Researcher: The target is the regulatory protein RecX from Bacteroidales, with this sequence: MGEYTEQRNRDFMAAYRREMRAMFAKGEEMNVERIIARVVEQEAPGYYVSYRYARRAVGDLMERGVIDRYDGGLRRHSRRDMMIEIGRKCAERMRERGMGLGQALTDVLVSERASSFFMTRAYARQLFYRMGKNRKIK

The starting binder is a nanobody, numbered sequentially along its chain: QVQLVETGGGLVQAGGSLRLSCATSGFIFEFNIMGWYRQAPGKERELVASIPDETFPLYADSVKGRFTISRDNAKNTISLEMNSLKPDDTAVYYCNINDFSRGGKNNWGQGTQVTVSS

Computed backbone of the complex, before any changes:
């Protein structure tokens, strides 16, 4: 919903500003495309999905055996990739700590950093454009 | 292609002040990265100050507290207010726009000379 998307967008822009500071501190020529490219490869503070949506998606993936069969090479470009990552973290908790799926999922969504924002560079550029175009939010 | 024209350079005594201005010919997207670079004789061009948006200025340590960068998107201008100038600030100053709409292409002005005498 809008709440998760807004938080993700704020976190994306915060990461962008941190990368700008880093690029500046190194004396690199400032380059908006290079910053975006670096940010999409960085860890994100969270997954930005509701429990209800993730429970259904992860549950389906587990039922189909996808979590166990996947070789671990995620491109981290899609919501499906994100759900596989969440599912693996859930499965680990279920095996190692005896948690049920619901408990494991809650713990993952509350406590884990995501390996990325799970967006393509093209999507990140579109998001960045929208954020700049709509700066005058009432 | 965005055209950039710097003005405001000149000769001043150490401790003096100058205000550089950069007029741009095109639309400025809010998140275009704009800034000032400088190049002293025999040295590589260096980043002096950057202003990715009006609320987020960045300064090199050597000019922090003495220089102020600003941008006015409505007037298509970028400015650099330089106070407490030192001989080491002597250089050609270039304004720059890194243009999001053109894939991160850099646009440079012709440069304006700043000379600070002791």
């Amino acid at each position: 919903m809008g709440e998760y998307t807004e938080q993700r967008n704020r976190d994306f822009m915060a990461a962008y500003r941190r990368e700008m500071r880093a690029m500046f501190a190194k004396g690199e020529e400032m380059n908006v495309e290079r910053i975006i490219a670096r940010v999409v490869e960085q860890e994100a503070p969270g997954y930005y999905v509701s429990y209800r949506y993730a429970r259904r998606a992860v549950g389906d993936l587990m039922e189909r055996g996808v979590i166990d069969r996947y070789d671990g090479g995620l491109r981290r470009h899609s919501r499906r990739d994100m759900m596989i990552e969440i599912g693996r973290k859930c499965a680990e908790r279920m095996r190692e700590r005896g948690m049920g799926l619901g408990q494991a999922l809650t713990d993952v969504l509350v406590s884990e950093r995501a390996s990325s924002f799970f967006m393509t560079r093209a999507y990140a550029r579109q998001l960045f454009y929208r954020m700049g175009k709509n700066r005058k939010i009432k | 292609q965005v055209q950039l024209v710097e003005t405001g350079g000149g000769l001043v005594q150490a401790g003096g002040s100058l205000r550089l201005s950069c007029a741009t010919s095109g639309f400025i997207f809010e998140f275009n990265i704009m800034g000032w670079y400088r190049q002293a004789p025999g040295k590589e061009r260096e980043l002096v100050a950057s202003i990715p948006d009006e609320t987020f200025p960045l300064y090199a340590d050597s000019v922090k507290g003495r220089f102020t960068i600003s941008r006015d998107n409505a007037k298509n201008t970028i400015s650099l207010e330089m106070n407490s100038l030192k001989p080491d600030d002597t250089a050609v100053y270039y304004c720059n726009i890194n243009d999001f709409s053109r894939g991160g292409k850099n646009n440079w002005g012709q440069g304006t000379q700043v000379t600070v005498s002791s």

Modeller: The structures are computed models of binder and target together, so every binding outcome is a prediction rather than a measurement.

Researcher: The first round makes Ile33Leu and Leu58Phe in the binder. What happens?

Modeller: Predicted binding is greatly reduced, so the starting design remains the template, the best design so far on which each round builds. Ile33 in CDR1 rests against the target's Met30 and Val32, and Leu58 in CDR2 against its Arg21 and Phe24. Both replacements are still hydrophobic, yet the variant cannot be placed reliably. Shape may matter, but neither mutation can be blamed individually.

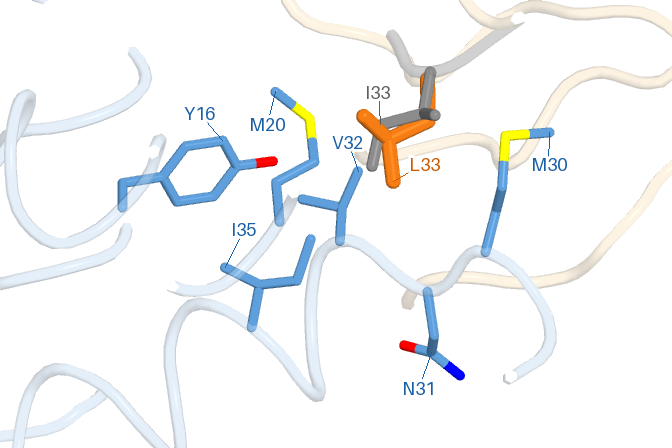
Ile33Leu is shown with the old side chain gray, the new one orange, and target residues including Met30 and Val32 blue. The close-ups each come from a single predicted structure, whose polar contacts are dashed; the description keeps to bonds found in a majority of the models.

Researcher: What about Leu58Asp alone?

Modeller: It is predicted to be very damaging. Aspartate might seem a partner for the target's Arg21, but no dependable complex emerges. Leucine probably serves by covering Phe24 and the nonpolar stem of that arginine, which a short, charged group does poorly.

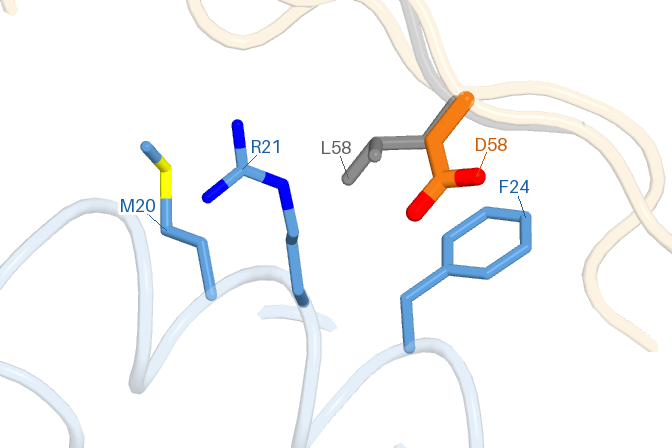
Leu58Asp is overlaid on the template's pose, beside target Met20, Arg21 and Phe24.

Researcher: And Phe29Leu with Asn98Arg?

Modeller: The pair comes out far behind in the prediction. Phe29 in CDR1 lies against the target's Phe128, Tyr129 and Gly132, while Asn98 in CDR3 hydrogen-bonds to the target backbone at Met30 and Val32. The variant's position is uncertain, so lost aromatic surface and an overlong arginine are only possible causes.

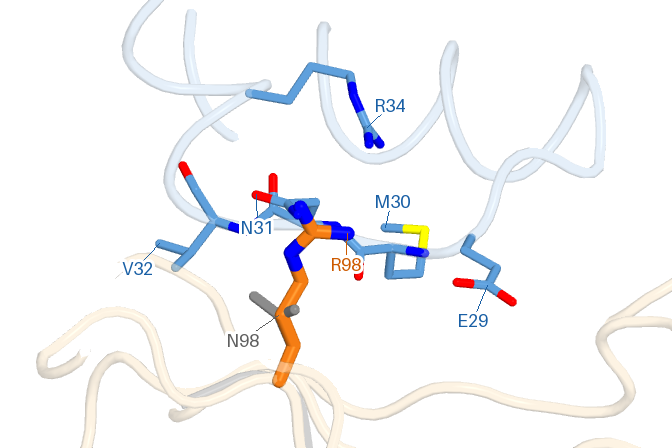
Asn98Arg is superimposed on the template's pose, near target Met30, Asn31 and Val32.

Researcher: How do Phe29Glu and Phe100Pro fare together?

Modeller: Computed binding goes down steeply, with no trustworthy arrangement to inspect. In the template, Phe100 in CDR3 contacts the target's Val32, Ile36, Arg125, Phe128 and Tyr129, sharing those aromatic partners with the binder's Phe29. Glutamate would bring charge to a largely nonpolar patch, and proline would remove an aromatic ring and constrain the loop. Either could be responsible.

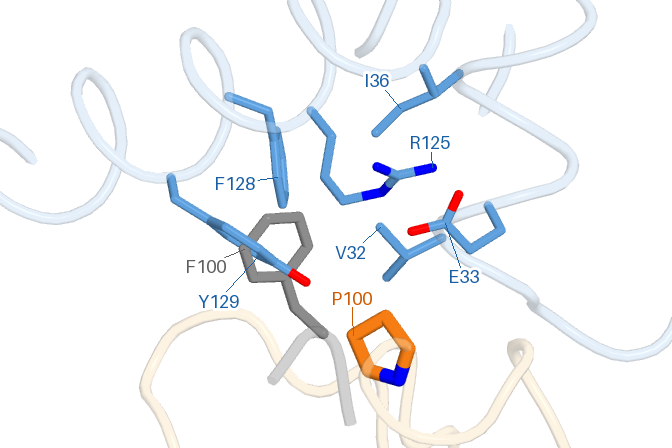
Phe100Pro appears with target Val32, Ile36, Arg125, Phe128 and Tyr129.

Researcher: What does Ser50Lys do in CDR2?

Modeller: It sharply reduces predicted binding. Serine sits against the target's Phe24, and lysine reaches Met30 as well. However, the binder's framework pays for it: Tyr37 loses its contact with target Glu29 and its hydrogen bond to the Met30 backbone, and Leu47 loses Met30. The long, charged chain seems to disturb its neighbours.

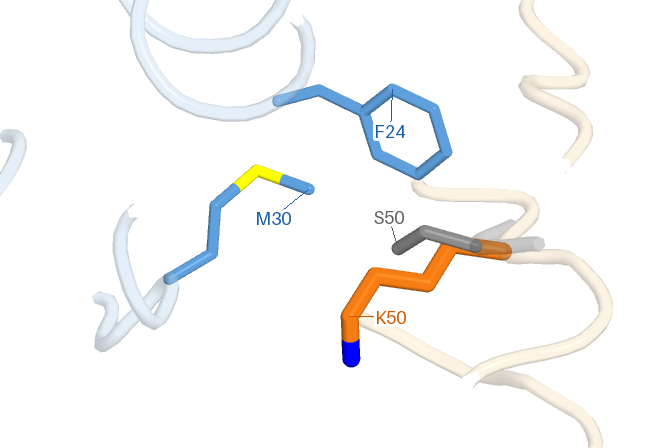
Ser50Lys is shown beside target Phe24 and Met30.

Researcher: How does Phe100Val compare with the template?

Modeller: It comes out behind in the prediction. Valine keeps the target's Val32 and Phe128 but no longer reaches Ile36, Arg125 or Tyr129. The backbone hydrogen bond to Arg125 goes, as does the bond from binder Asn98 to target Met30. This site apparently needs a side chain large enough to span both helical surfaces.

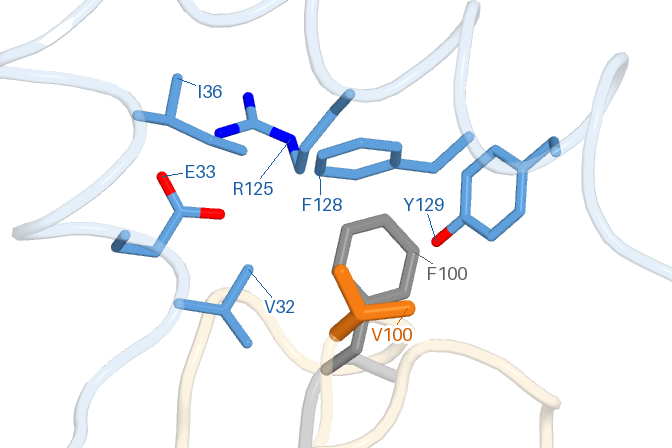
Phe100Val is drawn among target Val32, Ile36, Arg125, Phe128 and Tyr129.

Researcher: And Tyr59Leu?

Modeller: That is predicted to be tolerated, with no gain, so the template keeps tyrosine. Either residue at this CDR2 position only grazes the target's Phe24, which probably explains why the swap matters so little.

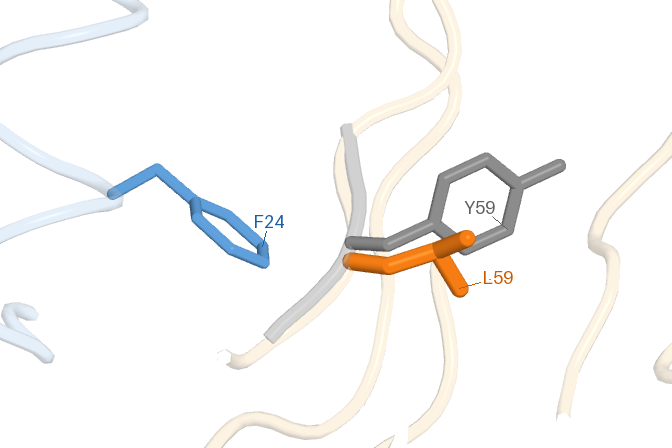
Tyr59Leu is shown with target Phe24.

Researcher: What comes of Asn98Tyr?

Modeller: Computed binding falls a long way, and the variant has no reliable placement. This round isolates position 98. Asparagine's small amide can both donate and accept hydrogen bonds, which suits the target backbone at Met30 and Val32. A bulky ring probably cannot reproduce that geometry.

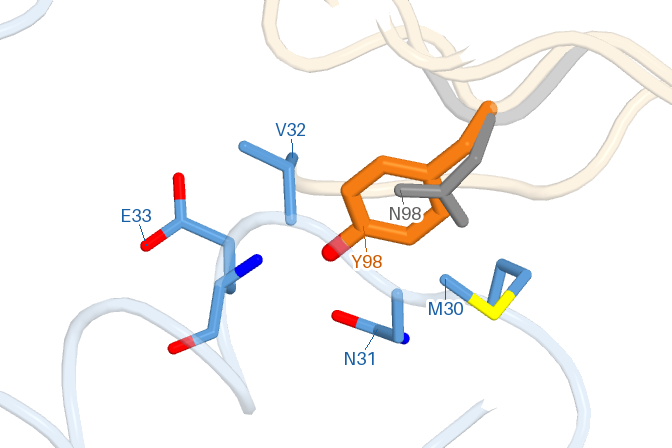
Asn98Tyr is overlaid on the template's pose, with target Met30, Asn31, Val32 and Glu33.

Researcher: The next round combines Ile33Tyr and Ser50Ala. What is the result?

Modeller: The combination is predicted to be severely damaging. The original residues meet the target's Met30, Val32 and Phe24, but their replacements cannot be located with confidence. Tyrosine may crowd the space that isoleucine fills, although losing the serine hydroxyl could also contribute.

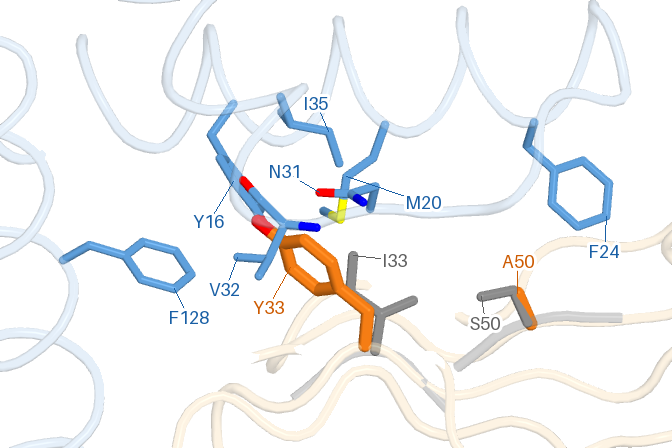
Ile33Tyr and Ser50Ala are laid onto the template's pose, near target Tyr16, Met20, Phe24 and Val32.

Researcher: What about Phe31Gly with Gly103Arg?

Modeller: Predicted binding is improved, and both mutations enter the template. Phe31 in CDR1 contacts the target's Met13, Phe128, Met131 and Gly132, whereas glycine merely brushes Val32 and Phe128. In CDR3, Gly103 hardly reaches the target's Glu33 and Arg125, while arginine lies against both. The binder's Glu30 also gains a contact with target Lys136.

Arginine may benefit from Glu33's negative charge, but it also sits near the positive Arg125. Glycine may let CDR1 settle differently. The contacts do not fully explain the gain, and neither mutation can take sole credit.

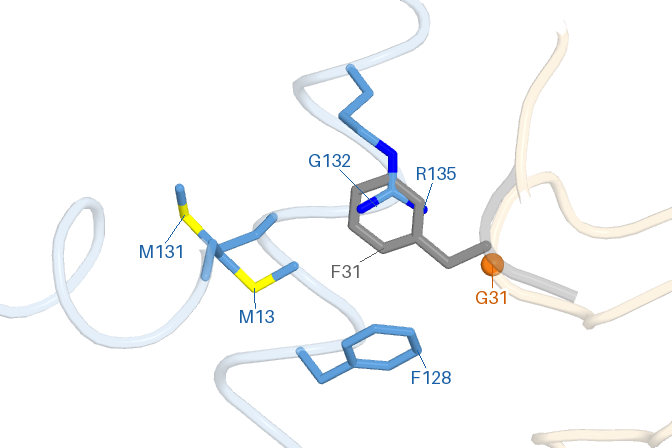
Phe31Gly appears with target Met13, Phe128, Met131, Gly132 and Arg135.

Researcher: On that template, what does Asn106Gln do?

Modeller: It falls far behind in the prediction. Asn106 in CDR3 hydrogen-bonds to the target's Glu29. Glutamine offers the same amide on a chain one carbon longer, yet no convincing complex forms in the model. Exact reach may matter, though that bond alone hardly explains so large a loss.

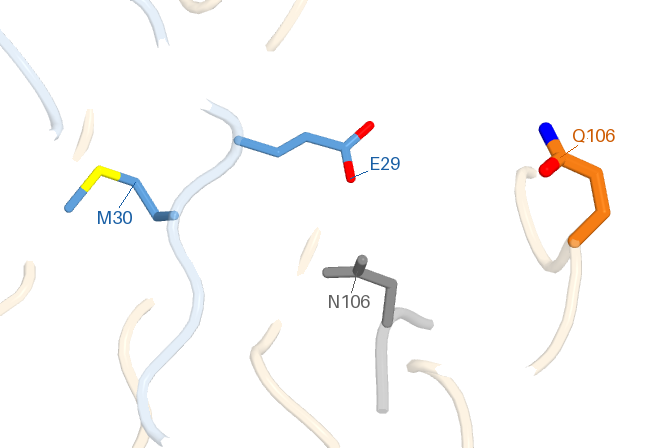
Asn106Gln is superimposed on the template's pose, beside target Glu29 and Met30.

Researcher: And Pro52Leu in CDR2?

Modeller: Computed binding goes up, and Leu52 joins the template. Proline contacts the target's Met20, and leucine keeps that contact while extending to Tyr16 and Ile137. Nearby, binder Ile33 gains target Met20 and binder Ser50 gains Met30, while binder Glu30 trades Lys136 for Arg135. The longer hydrophobic side chain probably fills space that proline leaves open.

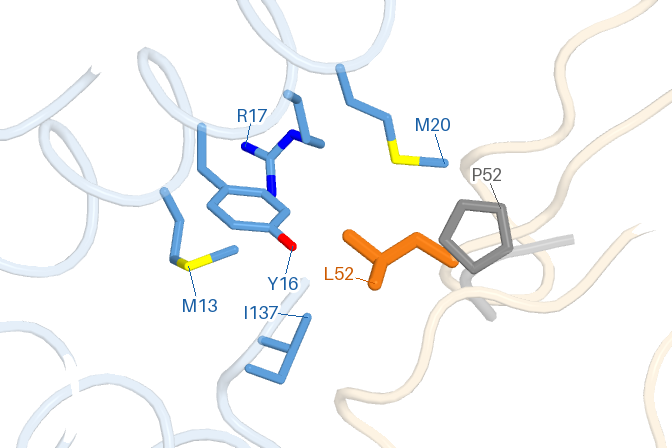
Pro52Leu is drawn with target Tyr16, Arg17, Met20 and Ile137.

Researcher: What happens with Ser101Ala?

Modeller: Predicted binding is essentially unchanged, and the template stays as it is. This CDR3 serine only skims the target's Arg125, and alanine makes no lasting contact, so the hydroxyl seems to contribute little.

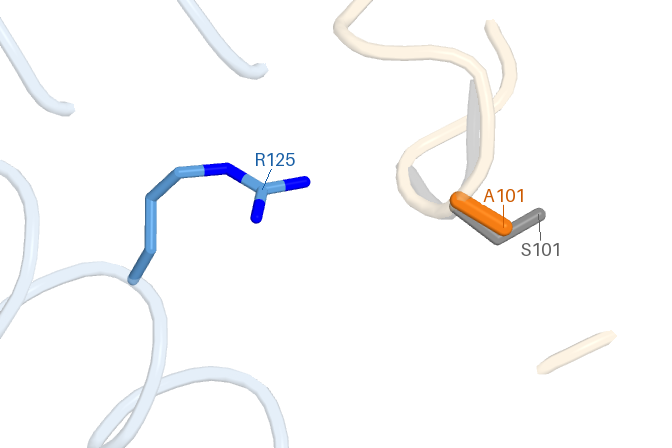
Ser101Ala is shown with target Arg125.

Researcher: How about Ile33Phe together with Phe56Val?

Modeller: They are predicted to be highly damaging. Phe33 keeps isoleucine's contacts with the target's Met20, Met30 and Val32 and adds Tyr16, Asn31 and Ile35. But Phe56 in CDR2 covers the target's Arg17, Met20 and Arg21, whereas valine scarcely reaches Arg21. The binder's Ser50, Leu52 and Asp53 also lose target Met30, Ile137 and Lys138, respectively. The missing ring at 56, extra bulk at 33, or both may loosen CDR2.

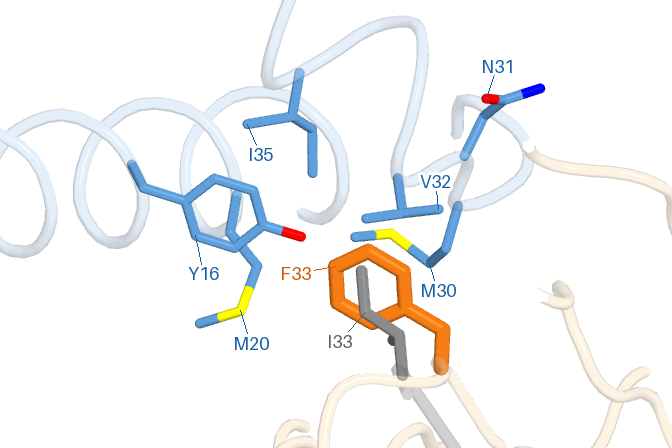
Ile33Phe appears among target Tyr16, Met20, Met30, Asn31, Val32 and Ile35.

Researcher: What do Asn98Ile and Arg103Val give?

Modeller: A large drop in computed binding. Isoleucine still touches the target's Met30, but its side chain cannot make asparagine's hydrogen bonds to the backbone. Valine gives up arginine's contacts with target Glu33 and Arg125. The binder shifts, so that its Phe29 loses Tyr129 and Gly132 and its Glu30 loses Arg135. A new contact from binder Leu52 to Phe128 and a hydrogen bond from binder Thr55 to Arg17 evidently do not compensate. This fits a role for Asn98 in positioning the binder, though the two mutations cannot be separated.

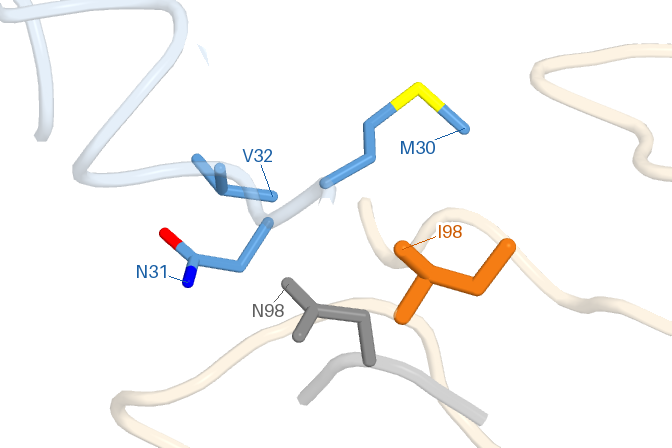
Asn98Ile is shown beside target Met30, Asn31 and Val32.

Researcher: And Gly31Gln with Leu52Asn?

Modeller: Predicted binding is much reduced, and the variant's placement is unresolved. Asparagine would put a polar amide where leucine meets the target's Tyr16, Met20 and Ile137. Glutamine would add a polar side chain where glycine lies near the target's Val32 and Phe128. Either may be a poor match for these nonpolar surroundings.

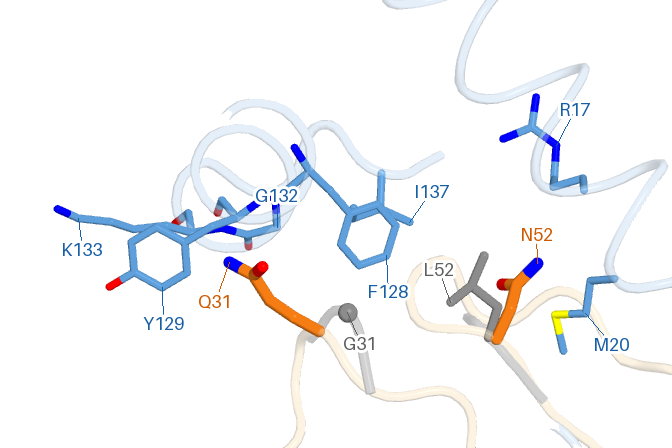
Leu52Asn and Gly31Gln are overlaid on the template's pose, near target Met20, Phe128, Tyr129 and Ile137.

Researcher: What is the effect of Asp53Gly?

Modeller: It comes out about level in the prediction and is not carried forward. Asp53 in CDR2 touches the target's Lys138, while glycine has no steady partner. The binder's Glu30 loses its salt bridge to target Arg135 but now contacts Ile137 and hydrogen-bonds to its backbone. This target loop may accept several comparable arrangements.

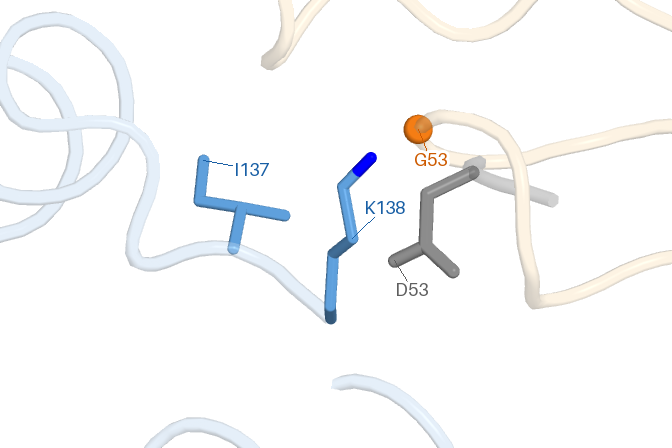
Asp53Gly is drawn with target Ile137 and Lys138.

Researcher: How do Ile33Tyr and Leu52Ala fare?

Modeller: Computed binding goes down heavily, leaving no credible model of the complex. In the template, Ile33 and Leu52 both lean on the target's Met20. Shrinking one evidently does not make up for enlarging the other. Tyrosine may fit poorly, and alanine probably falls short of target Tyr16 and Ile137.

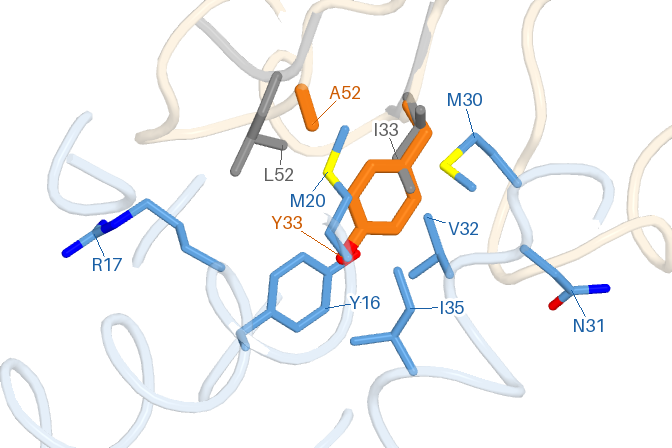
Ile33Tyr and Leu52Ala are laid onto the template's pose, with target Tyr16, Met20, Met30 and Val32.

Researcher: Which design is best overall?

Modeller: The one carrying Phe31Gly, Pro52Leu and Gly103Arg. It comes out far ahead of the start in the prediction, and its interface is modelled with confidence. Its sequence is: QVQLVETGGGLVQAGGSLRLSCATSGFIFEGNIMGWYRQAPGKERELVASILDETFPLYADSVKGRFTISRDNAKNTISLEMNSLKPDDTAVYYCNINDFSRRGKNNWGQGTQVTVSS

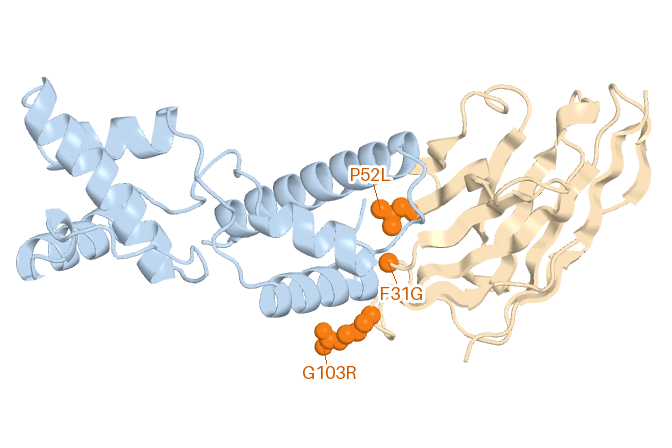
The whole final complex has the target in pale blue and the binder in pale orange, with orange spheres marking Phe31Gly, Pro52Leu and Gly103Arg.

Researcher: So what does this target want from a binder?

Modeller: The predictions favor well-fitted hydrophobic side chains on two patches. On one, the binder's Leu52, Phe56 and Leu58 cover the target helix from Tyr16 to Phe24, with Ile33 bridging to Met30 and Val32. On the other, the binder's Phe29 and Phe100 meet the target's Phe128 and Tyr129. Single mutations support leucine at 52 and 58 and a large aromatic ring at 100. The case for keeping Phe29, Ile33 and Phe56 rests on paired mutations.

They also favor short polar side chains along the target's Glu29 to Val32: Asn98 for the backbone and Asn106 for Glu29, supported by the framework's Tyr37 and Arg45. Glycine at binder position 31 and arginine at 103 are favored as a pair, while positions 53, 59 and 101 tolerate the substitutions tried.

The binder changes to avoid, according to the predictions, are lysine in place of the small Ser50, aspartate at 58, a smaller side chain at 100, replacement of Asn98 or Asn106, and probably an aromatic ring at 33.